Side-chain choices in a minibinder for demethylrebeccamycin-D-glucose O-methyltransferase

This site on demethylrebeccamycin-D-glucose O-methyltransferase posed a mixed chemical problem. Built largely from loops, it set valines, prolines and aromatic rings beside charged side chains and exposed backbone. A binder had to cover the greasy parts without leaving their polar neighbours cut off from both water and a partner.

Target sequence: MSRERFDGMYQGQPPWDIPGPQPAFIELEQSGAIVGSVLDVGCGTGENALFLASRGHETWGIDVVPVALERARAKARERGLEARFEVADALHLEALGRRFDAVIDCGLFHTFDDDQRSALVEGLGHVLRPGGAYHLLCFSDREPPGEGPRRVTQQEIHDAFRDGWEVRSIREVRFQTVLGPDQPQFSPGGPVAWLATIVHEGDERQSETPGA

Starting binder, 94 residues: SKDEEEFKKLADELIEVAKNRKKISEEELKEKVLELLKKMRKKAKKVLKSKFNQEAVDSIIELLEKYIKNGELEKFLNVQETMMIGAKQYIAWN

Backbone model:
């Protein structure tokens, strides 16, 4: 049923790896919410990163799947876009050796357990400049249980981003997928998702950090 | 399926071997990791139907094999856990 549609329709891509950027990130960029240099963590075949590069952002994309990055680089060349794609682990972001003005996450956070989420957030503190924003698109707990990744609650987002972070907004949106609307795997119009904007206020987690 | 569960167990075992790396020699680590990756590749071929999903898991395994064979332990350790998470996702979405 859904496995057959998954394989047949995608030619080996996850259903959310659509032929273009997710509408959520288009909206954020057009509204001015994404500023400056951008890191796409878990970039897959690069559509979101390439969109941001096309808008003039200095863009890096990282993923752990080498063939996905090969596709991303091929797309960049074909489209005449400059973006840097590297194999790297989002659980060791400090190894990138630089900071960005923004980070986007399309479906990576929800694949991690609580300890892995803590490691991701710690790494985000190393690579996101103070005042920069982490924009997260993840499956919502309002999407019925079933196939797909772990659903995320708003409380889980608040719990992951405590001291040193401001959860500025969490909005209900949809993931766009290549699955047809007649496929009952997910809600009509796509899986229900959270789009969160989380701002790095600074590293307040140090044991000797003065009180505010 | 049993094959999916076995793949997941192999991936989890690789994570555990890497976590306990200082309890064994680097030569023993290489042997254990390469054995696990070989088993994972065979199991992935049995489970994965999609060409891209097979290529994705194969590319993960191939890069980890390259790192461990070339003695690039830091590069291996910096990606292996998330690569195992990714490989398990492709198995689950098969």
């Amino acid at each position: 049923m859904s496995r057959e549609r998954f394989d047949g329709m995608y030619q080996g891509q996850p259903p959310w790896d659509i032929p273009g950027p997710q509408p959520a990130f288009i909206e954020l960029e057009q509204s001015g919410a994404i500023v400056g240099s951008v890191l796409d963590v878990g970039c897959g075949t690069g559509e979101n990163a390439l969109f941001l590069a096309s808008r003039g952002h200095e863009t890096w994309g990282i993923d752990v799947v080498p063939v996905a990055l090969e596709r991303a680089r091929a797309k960049a060349r074909e489209r005449g876009l400059e973006a840097r794609f590297e194999v790297a682990d989002a659980l060791h972001l400090e190894a990138l050796g630089r900071r960005f003005d923004a980070v986007i996450d399309c479906g990576l956070f929800h694949t991690f357990d609580d300890d892995q989420r803590s490691a991701l957030v710690e790494g985000l503190g190393h690579v996101l400049r103070p005042g920069g924003a982490y924009h997260l698109l993840c499956f919502s707990d309002r999407e019925p249980p079933g196939e797909g990744p772990r659903r995320v609650t708003q409380q889980e987002i608040h719990d992951a981003f405590r001291d040193g972070w401001e959860v500025r907004s969490i909005r209900e949106v949809r993931f766009q997928t290549v699955l047809g609307p007649d496929q009952p795997q997910f809600s009509p119009g796509g899986p229900v998702a959270w789009l969160a904007t989380i701002v790095h206020e600074g590293d307040e987690r140090q044991s000797e950090t003065p009180g505010a | 399926s049993k094959d999916e569960e076995e793949f997941k167990k192999l991936a989890d075992e690789l994570i555990e071997v890497a976590k306990n790396r200082k309890k064994i020699s680097e030569e023993e680590l290489k042997e254990k990791v390469l054995e696990l990756l070989k088993k994972m590749r065979k199991k992935a071929k049995k489970v994965l139907k999609s060409k891209f999903n097979q290529e994705a898991v194969d590319s993960i395994i191939e890069l980890l094999e390259k790192y461990i064979k070339n003695g690039e332990l830091e590069k291996f350790l910096n990606v292996q856990e998330t690569m195992m998470i990714g490989a398990k996702q492709y198995i689950a979405w098969n």

The binder met the site mainly through its third and fourth helices. All structures and outcomes here were computed, and none was measured. Each design was made from the running best and compared with it, and mutations always refer to binder residues.

1. T82E ranked about level with the start. On helix 4, threonine had rested against target V64 and D89 and hydrogen-bonded to D89. Glutamate kept those neighbours, reached target F112 and bonded to the backbone of target A90, but it also brought a negative charge close to D89. Gain and repulsion may have cancelled, and T82 stayed.

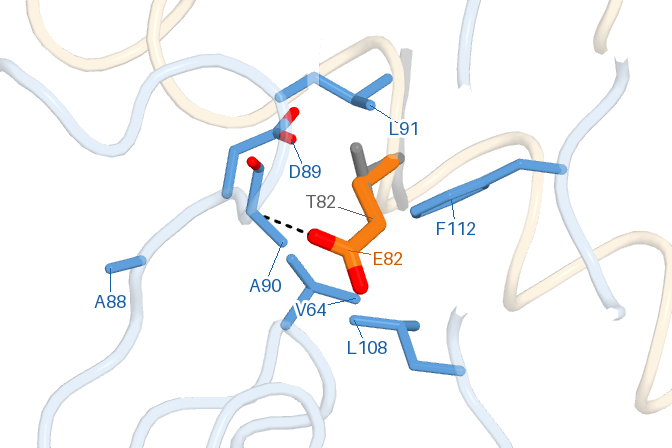
T82E near target V64, D89, A90 and F112, with the old side chain gray, the new one orange and target residues blue. Here and below, any dashes link polar atoms that lie close in one sampled model; the text counts only contacts that most of the models share.

2. F52Y with A56F ranked far lower. On helix 3, F52 had lain against target Q13, V67 and R71, while A56 just grazed target V65 and V67. The variant could not be placed reliably. Crowding from a ring in place of alanine was plausible, but neither mutation was tested alone.

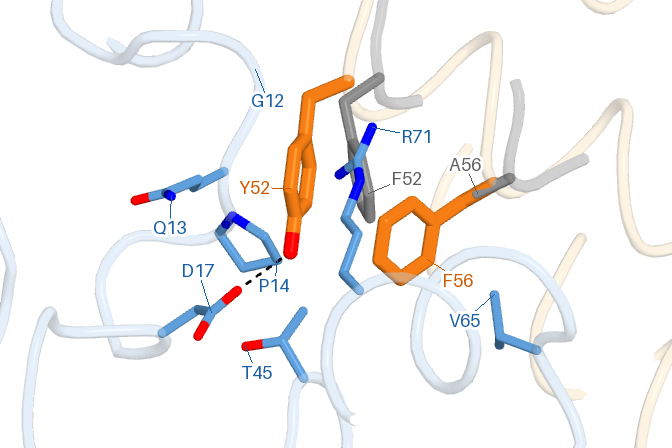
F52Y and A56F with target Q13, D17, V65 and R71.

3. T82H with W93I made the modelled interaction much weaker and left no dependable bound structure. The pair replaced both the threonine bonded to target D89 and the helix 4 tryptophan covering target P15, W16, G148 and F186. Isoleucine probably could not span that patch, though histidine may have contributed too.

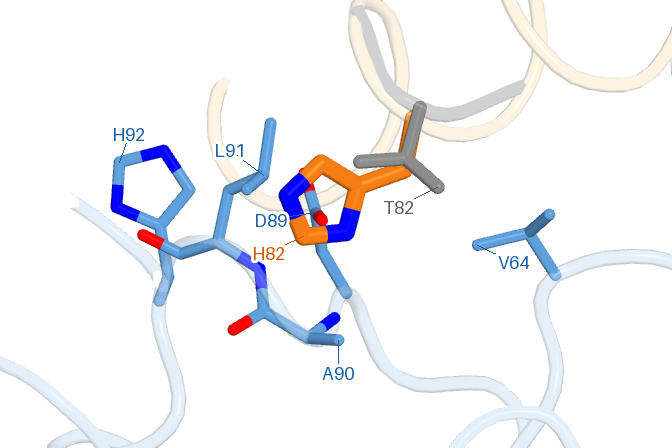
T82H, laid onto the earlier design's pose, near target V64, D89 and H92.

4. G86K ranked far higher and became the running best. Glycine on helix 4 had made no consistent contact. Lysine lay along target V64 and V65 and formed a salt bridge with target D63, so its hydrocarbon stem and charged tip both appeared well matched to this spot. Binder E55 also gained a salt bridge to target R71.

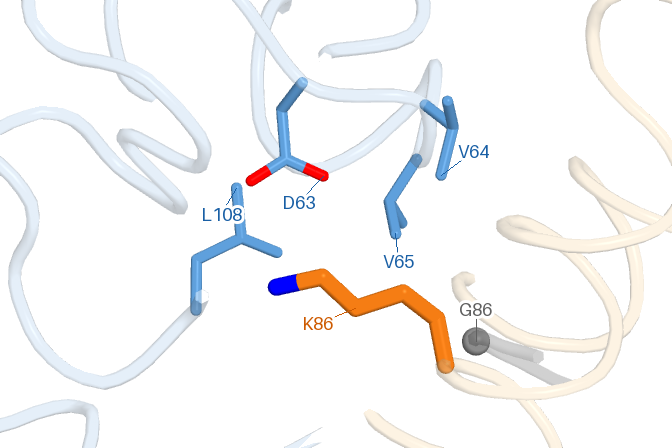
G86K with target D63, V64 and V65.

5. V79N left the ranking essentially unchanged and was not kept. Valine on helix 4 had only brushed target D89, and asparagine merely skimmed target V64, V87, A88 and D89. Neither side chain seemed engaged enough for its polarity to matter.

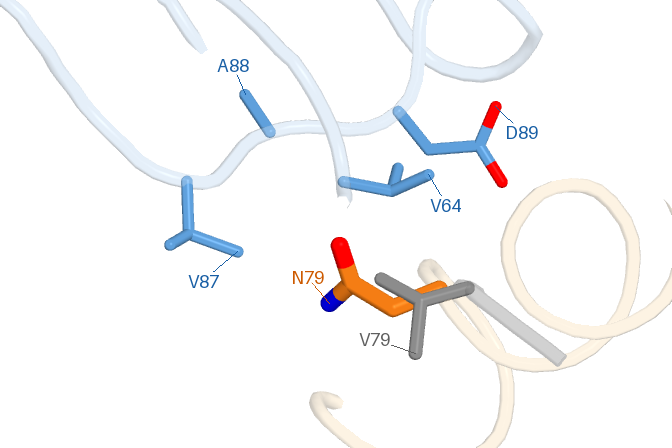
V79N beside target V64, V87, A88 and D89.

6. N78L was expected neither to help nor to hurt, so N78 remained. Both side chains leaned on target H92 from helix 4, suggesting that this contact gained little from being more hydrophobic.

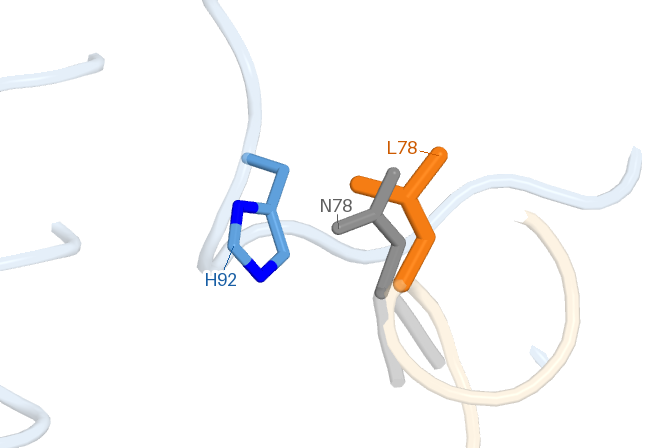
N78L next to target H92.

7. A56S with I60V strengthened the modelled interaction, and both helix 3 mutations were carried forward. Serine gave a barely engaged position a hydrogen bond to target R71, and valine kept isoleucine's contact with target V65. Binder F52 lost its packing against target T45, V67 and A68. The new bond offered a likely explanation, but its effect could not be separated from the trimming at position 60.

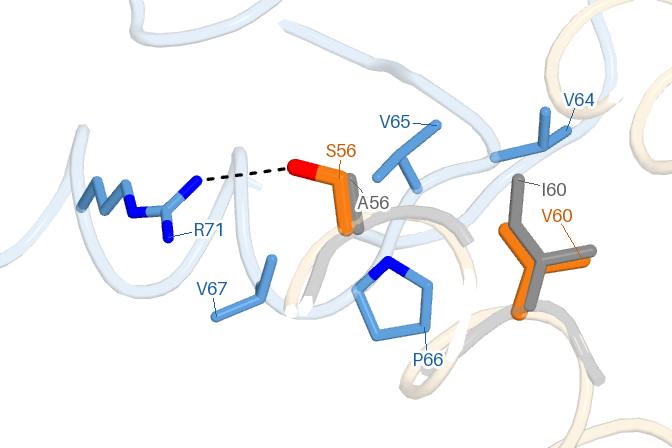
A56S and I60V with target V65, V67 and R71.

8. S50L with Q89L ranked far below the new running best, with no trustworthy placement on the target. S50, in a binder loop, had hydrogen-bonded to the backbone of target G12, and Q89 on helix 4 had sat against target W16. A leucine side chain could not supply that bond, although either mutation might have caused the drop.

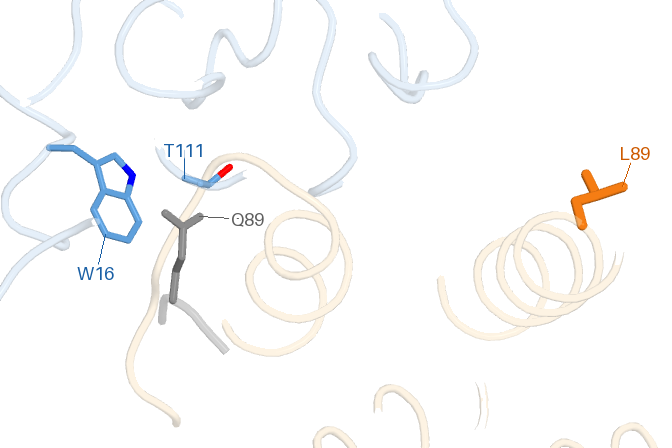
Q89L, laid onto the earlier design's pose, near target W16 and T111.

9. V60R with K86V was expected to hurt badly. Its binding geometry was uncertain, leaving only the old contacts as a guide. Valine could not reproduce lysine's salt bridge to target D63, and arginine put a long, charged side chain where a small hydrophobic one had met target V65. Both were plausible costs.

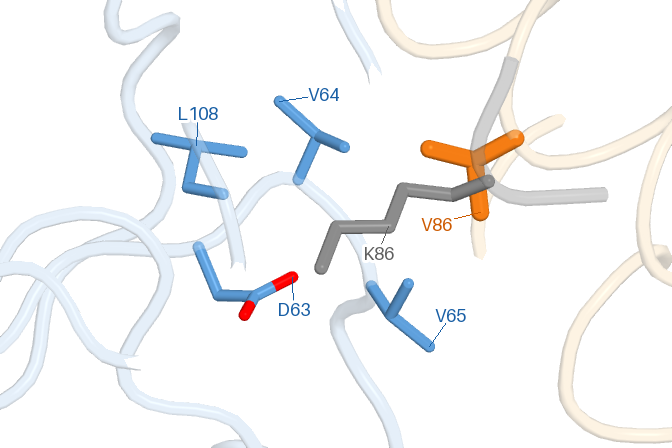
K86V with target D63, V64 and V65.

10. S59E weakened the modelled interaction sharply. Glutamate on helix 3 preserved serine's packing against target P66 and V67 and its bond to the V67 backbone, but sat close to target E70. Binder E55 and S56 also lost their salt bridge and hydrogen bond to target R71. Charge repulsion probably unsettled this stretch of the interface.

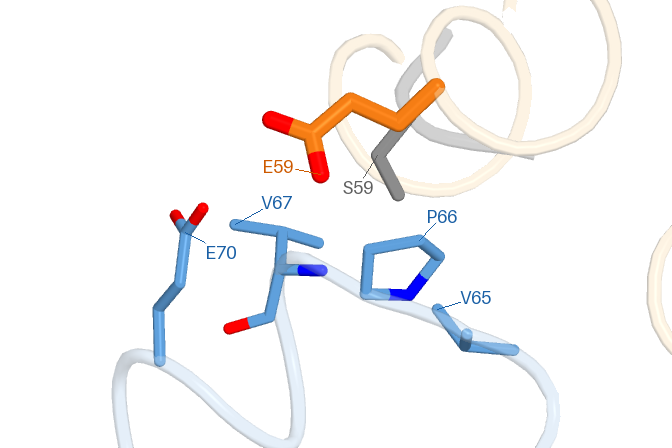
S59E near target P66, V67 and E70.

11. V60W ranked much lower. Where valine had touched target V65, tryptophan also reached P66 and bonded to the backbone of target V64. The binder shifted, however, losing the hydrogen bonds from S56 to target R71 and from S59 to target V67. The ring apparently made room for itself at its neighbours' expense.

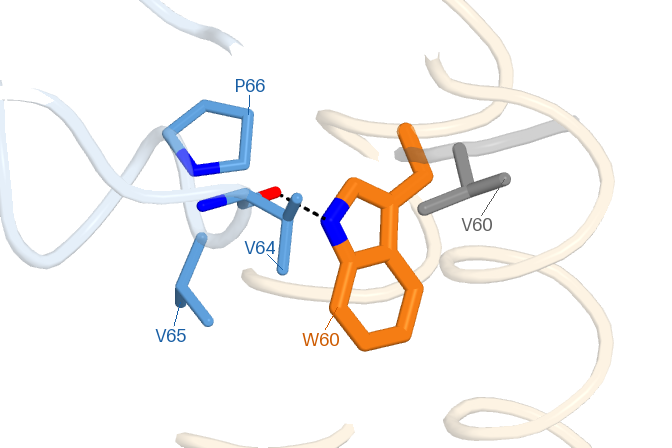
V60W with target V64, V65 and P66.

12. N53F ranked lower. Asparagine on helix 3 had hydrogen-bonded to the backbone of target G12, whereas phenylalanine settled against target P14 and W16. The bond from binder S56 to target R71 disappeared as well. The added hydrophobic contact seemingly did not repay the lost polar ones.

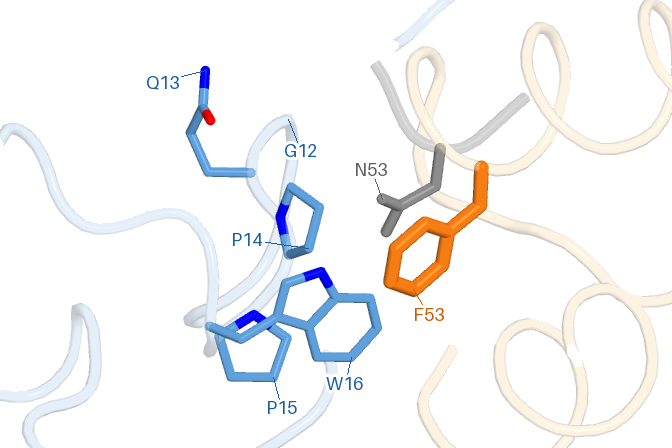
N53F near target G12, P14 and W16.

13. N53Y with Y90M gave a far weaker modelled interaction. Tyrosine at 53 traded the bond to target G12 for contact with Q13 and P14. On helix 4, Y90 had covered target P14, W16 and V65, but methionine scarcely reached V65. Binder Q89 and W93 lost contacts too, so the damage may have come from both helices.

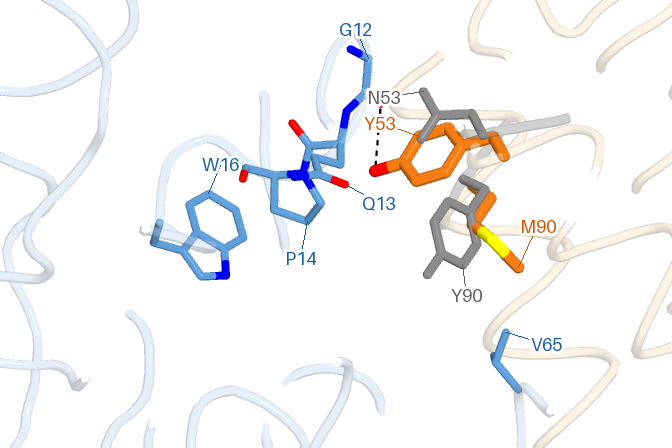
N53Y and Y90M with target G12, Q13, P14, W16 and V65.

14. S56W was expected to hurt greatly. Tryptophan spread over target Q13, V65, V67 and A68 but gave up serine's bond to R71, while binder F52 and Y90 both came away from target P14. Together with the earlier design containing A56F, this suggested that position 56 had little room for a ring.

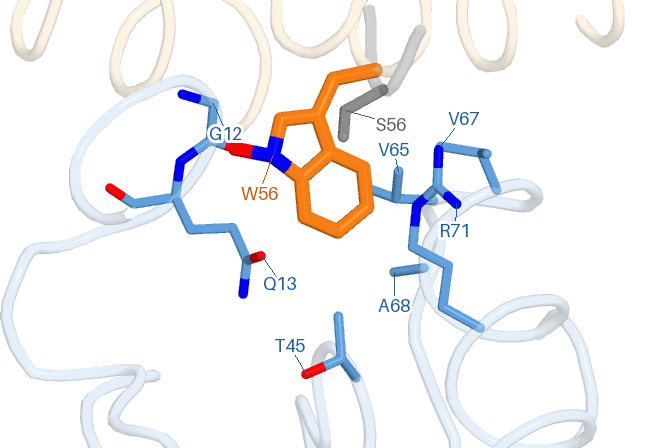
S56W among target Q13, V65, V67, A68 and R71.

15. Y90W with W93L fell far down the ranking. Tryptophan at 90 held on to target W16 and V65 but lost P14. Leucine at 93 retained only target W16 from a patch that had included P15, G148, P184 and F186. Both designs that replaced W93 fared poorly, which pointed to a need for its broad ring, though each carried a second mutation.

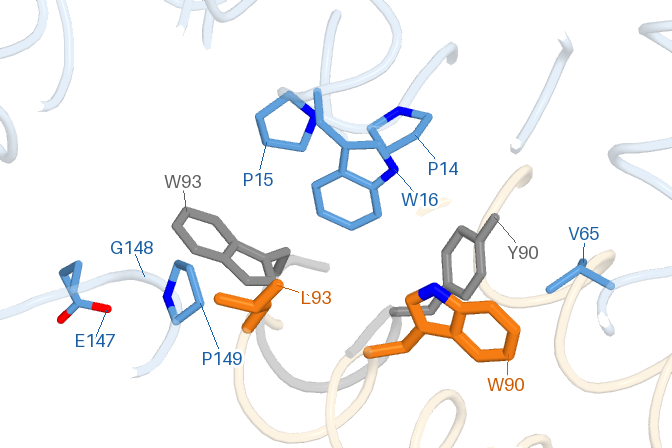
Y90W and W93L with target P14, P15, W16, V65 and G148.

16. F52S with K86L left the modelled interaction much weaker. Serine hydrogen-bonded to target R71 and the Q11 backbone, but surrendered the ring's packing across target G12, Q13 and P14. Leucine still met target V64, without the V65 contact or the D63 salt bridge. The new bonds apparently could not offset the combined losses.

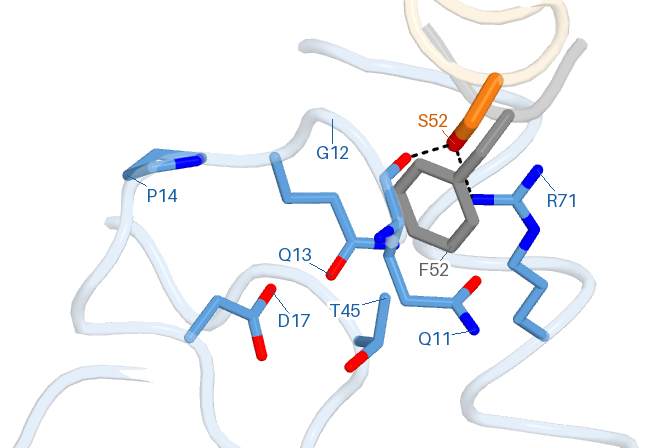
F52S near target Q11, Q13, P14 and R71.

17. F52Y with M83A ranked higher and took over as the running best. Tyrosine kept a ring against target Q13, P14 and R71, reached Q11 and added a hydrogen bond to target D17. Alanine on helix 4 still touched target V64, as methionine had, and binder V79 now rested there too. The hydroxyl, the smaller residue at 83, or both could have helped. The result also cast suspicion on A56F in design 2, although the surrounding sequence had since changed.

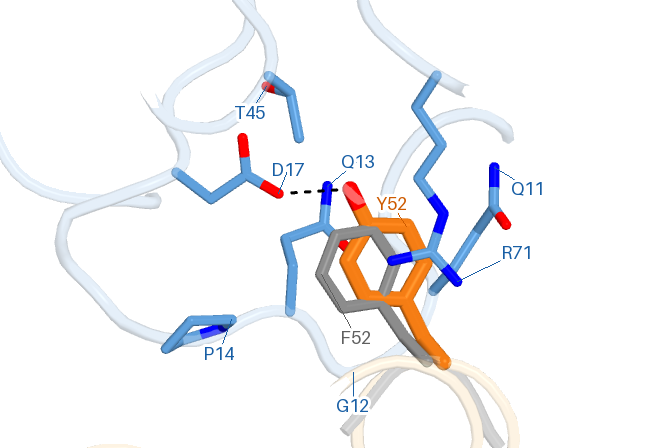
F52Y with target Q11, Q13, P14, D17 and R71.

18. I85A with Q89R ranked far lower and was dropped. Isoleucine on helix 4 had pressed against target F112, while alanine made no lasting contact. Arginine kept glutamine's contact with target W16 and added T111. Uncovering F112 was a likely cost, but a penalty from the new charge could not be excluded.

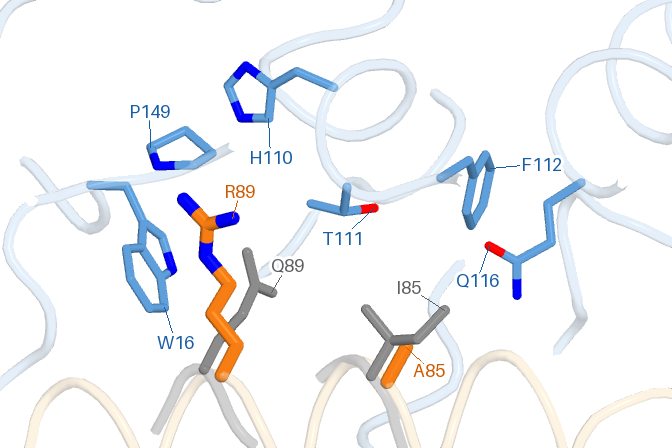
I85A and Q89R near target W16, T111 and F112.

The best overall was design 17, which carried F52Y, A56S, I60V, M83A and G86K. It ranked far above the start, and its interface was predicted with confidence.

Final sequence: SKDEEEFKKLADELIEVAKNRKKISEEELKEKVLELLKKMRKKAKKVLKSKYNQESVDSVIELLEKYIKNGELEKFLNVQETAMIKAKQYIAWN

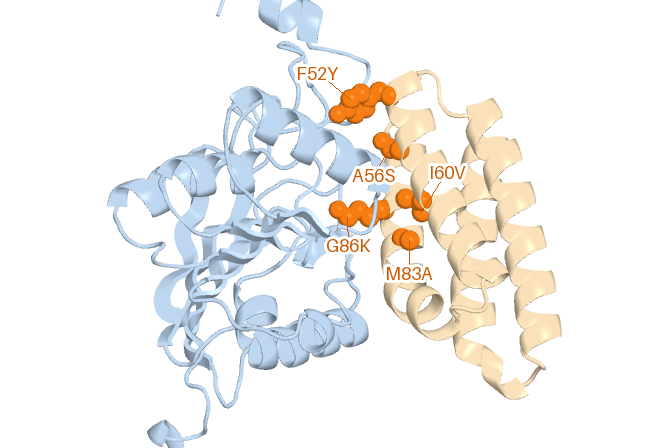
The whole final complex, with the target pale blue, the binder pale orange and side chains that differ from the start as orange spheres.

The predictions most clearly favored lysine at binder position 86, crossing target V64 and V65 to pair with D63, the only gain traced to a single mutation. Paired mutations gave less direct support to aromatic residues at 52, 90 and 93 around the target's P14 to W16 loop, with Y52 also bonding to target D17, and to a substantial hydrophobic residue at 85 against target F112. Alanine sufficed at 83.

In and just before helix 3, the predictions favored compact side chains: S50 and N53 bonding to the backbone of target G12, S56 to target R71 and S59 to the backbone of target V67, with V60 against target V65. They argued against large rings at 53, 56 or 60, an acid at 59 beside target E70, and probably a smaller replacement for W93. Extra contact at one position tended to rank lower when it cost the hydrogen bonds already in place.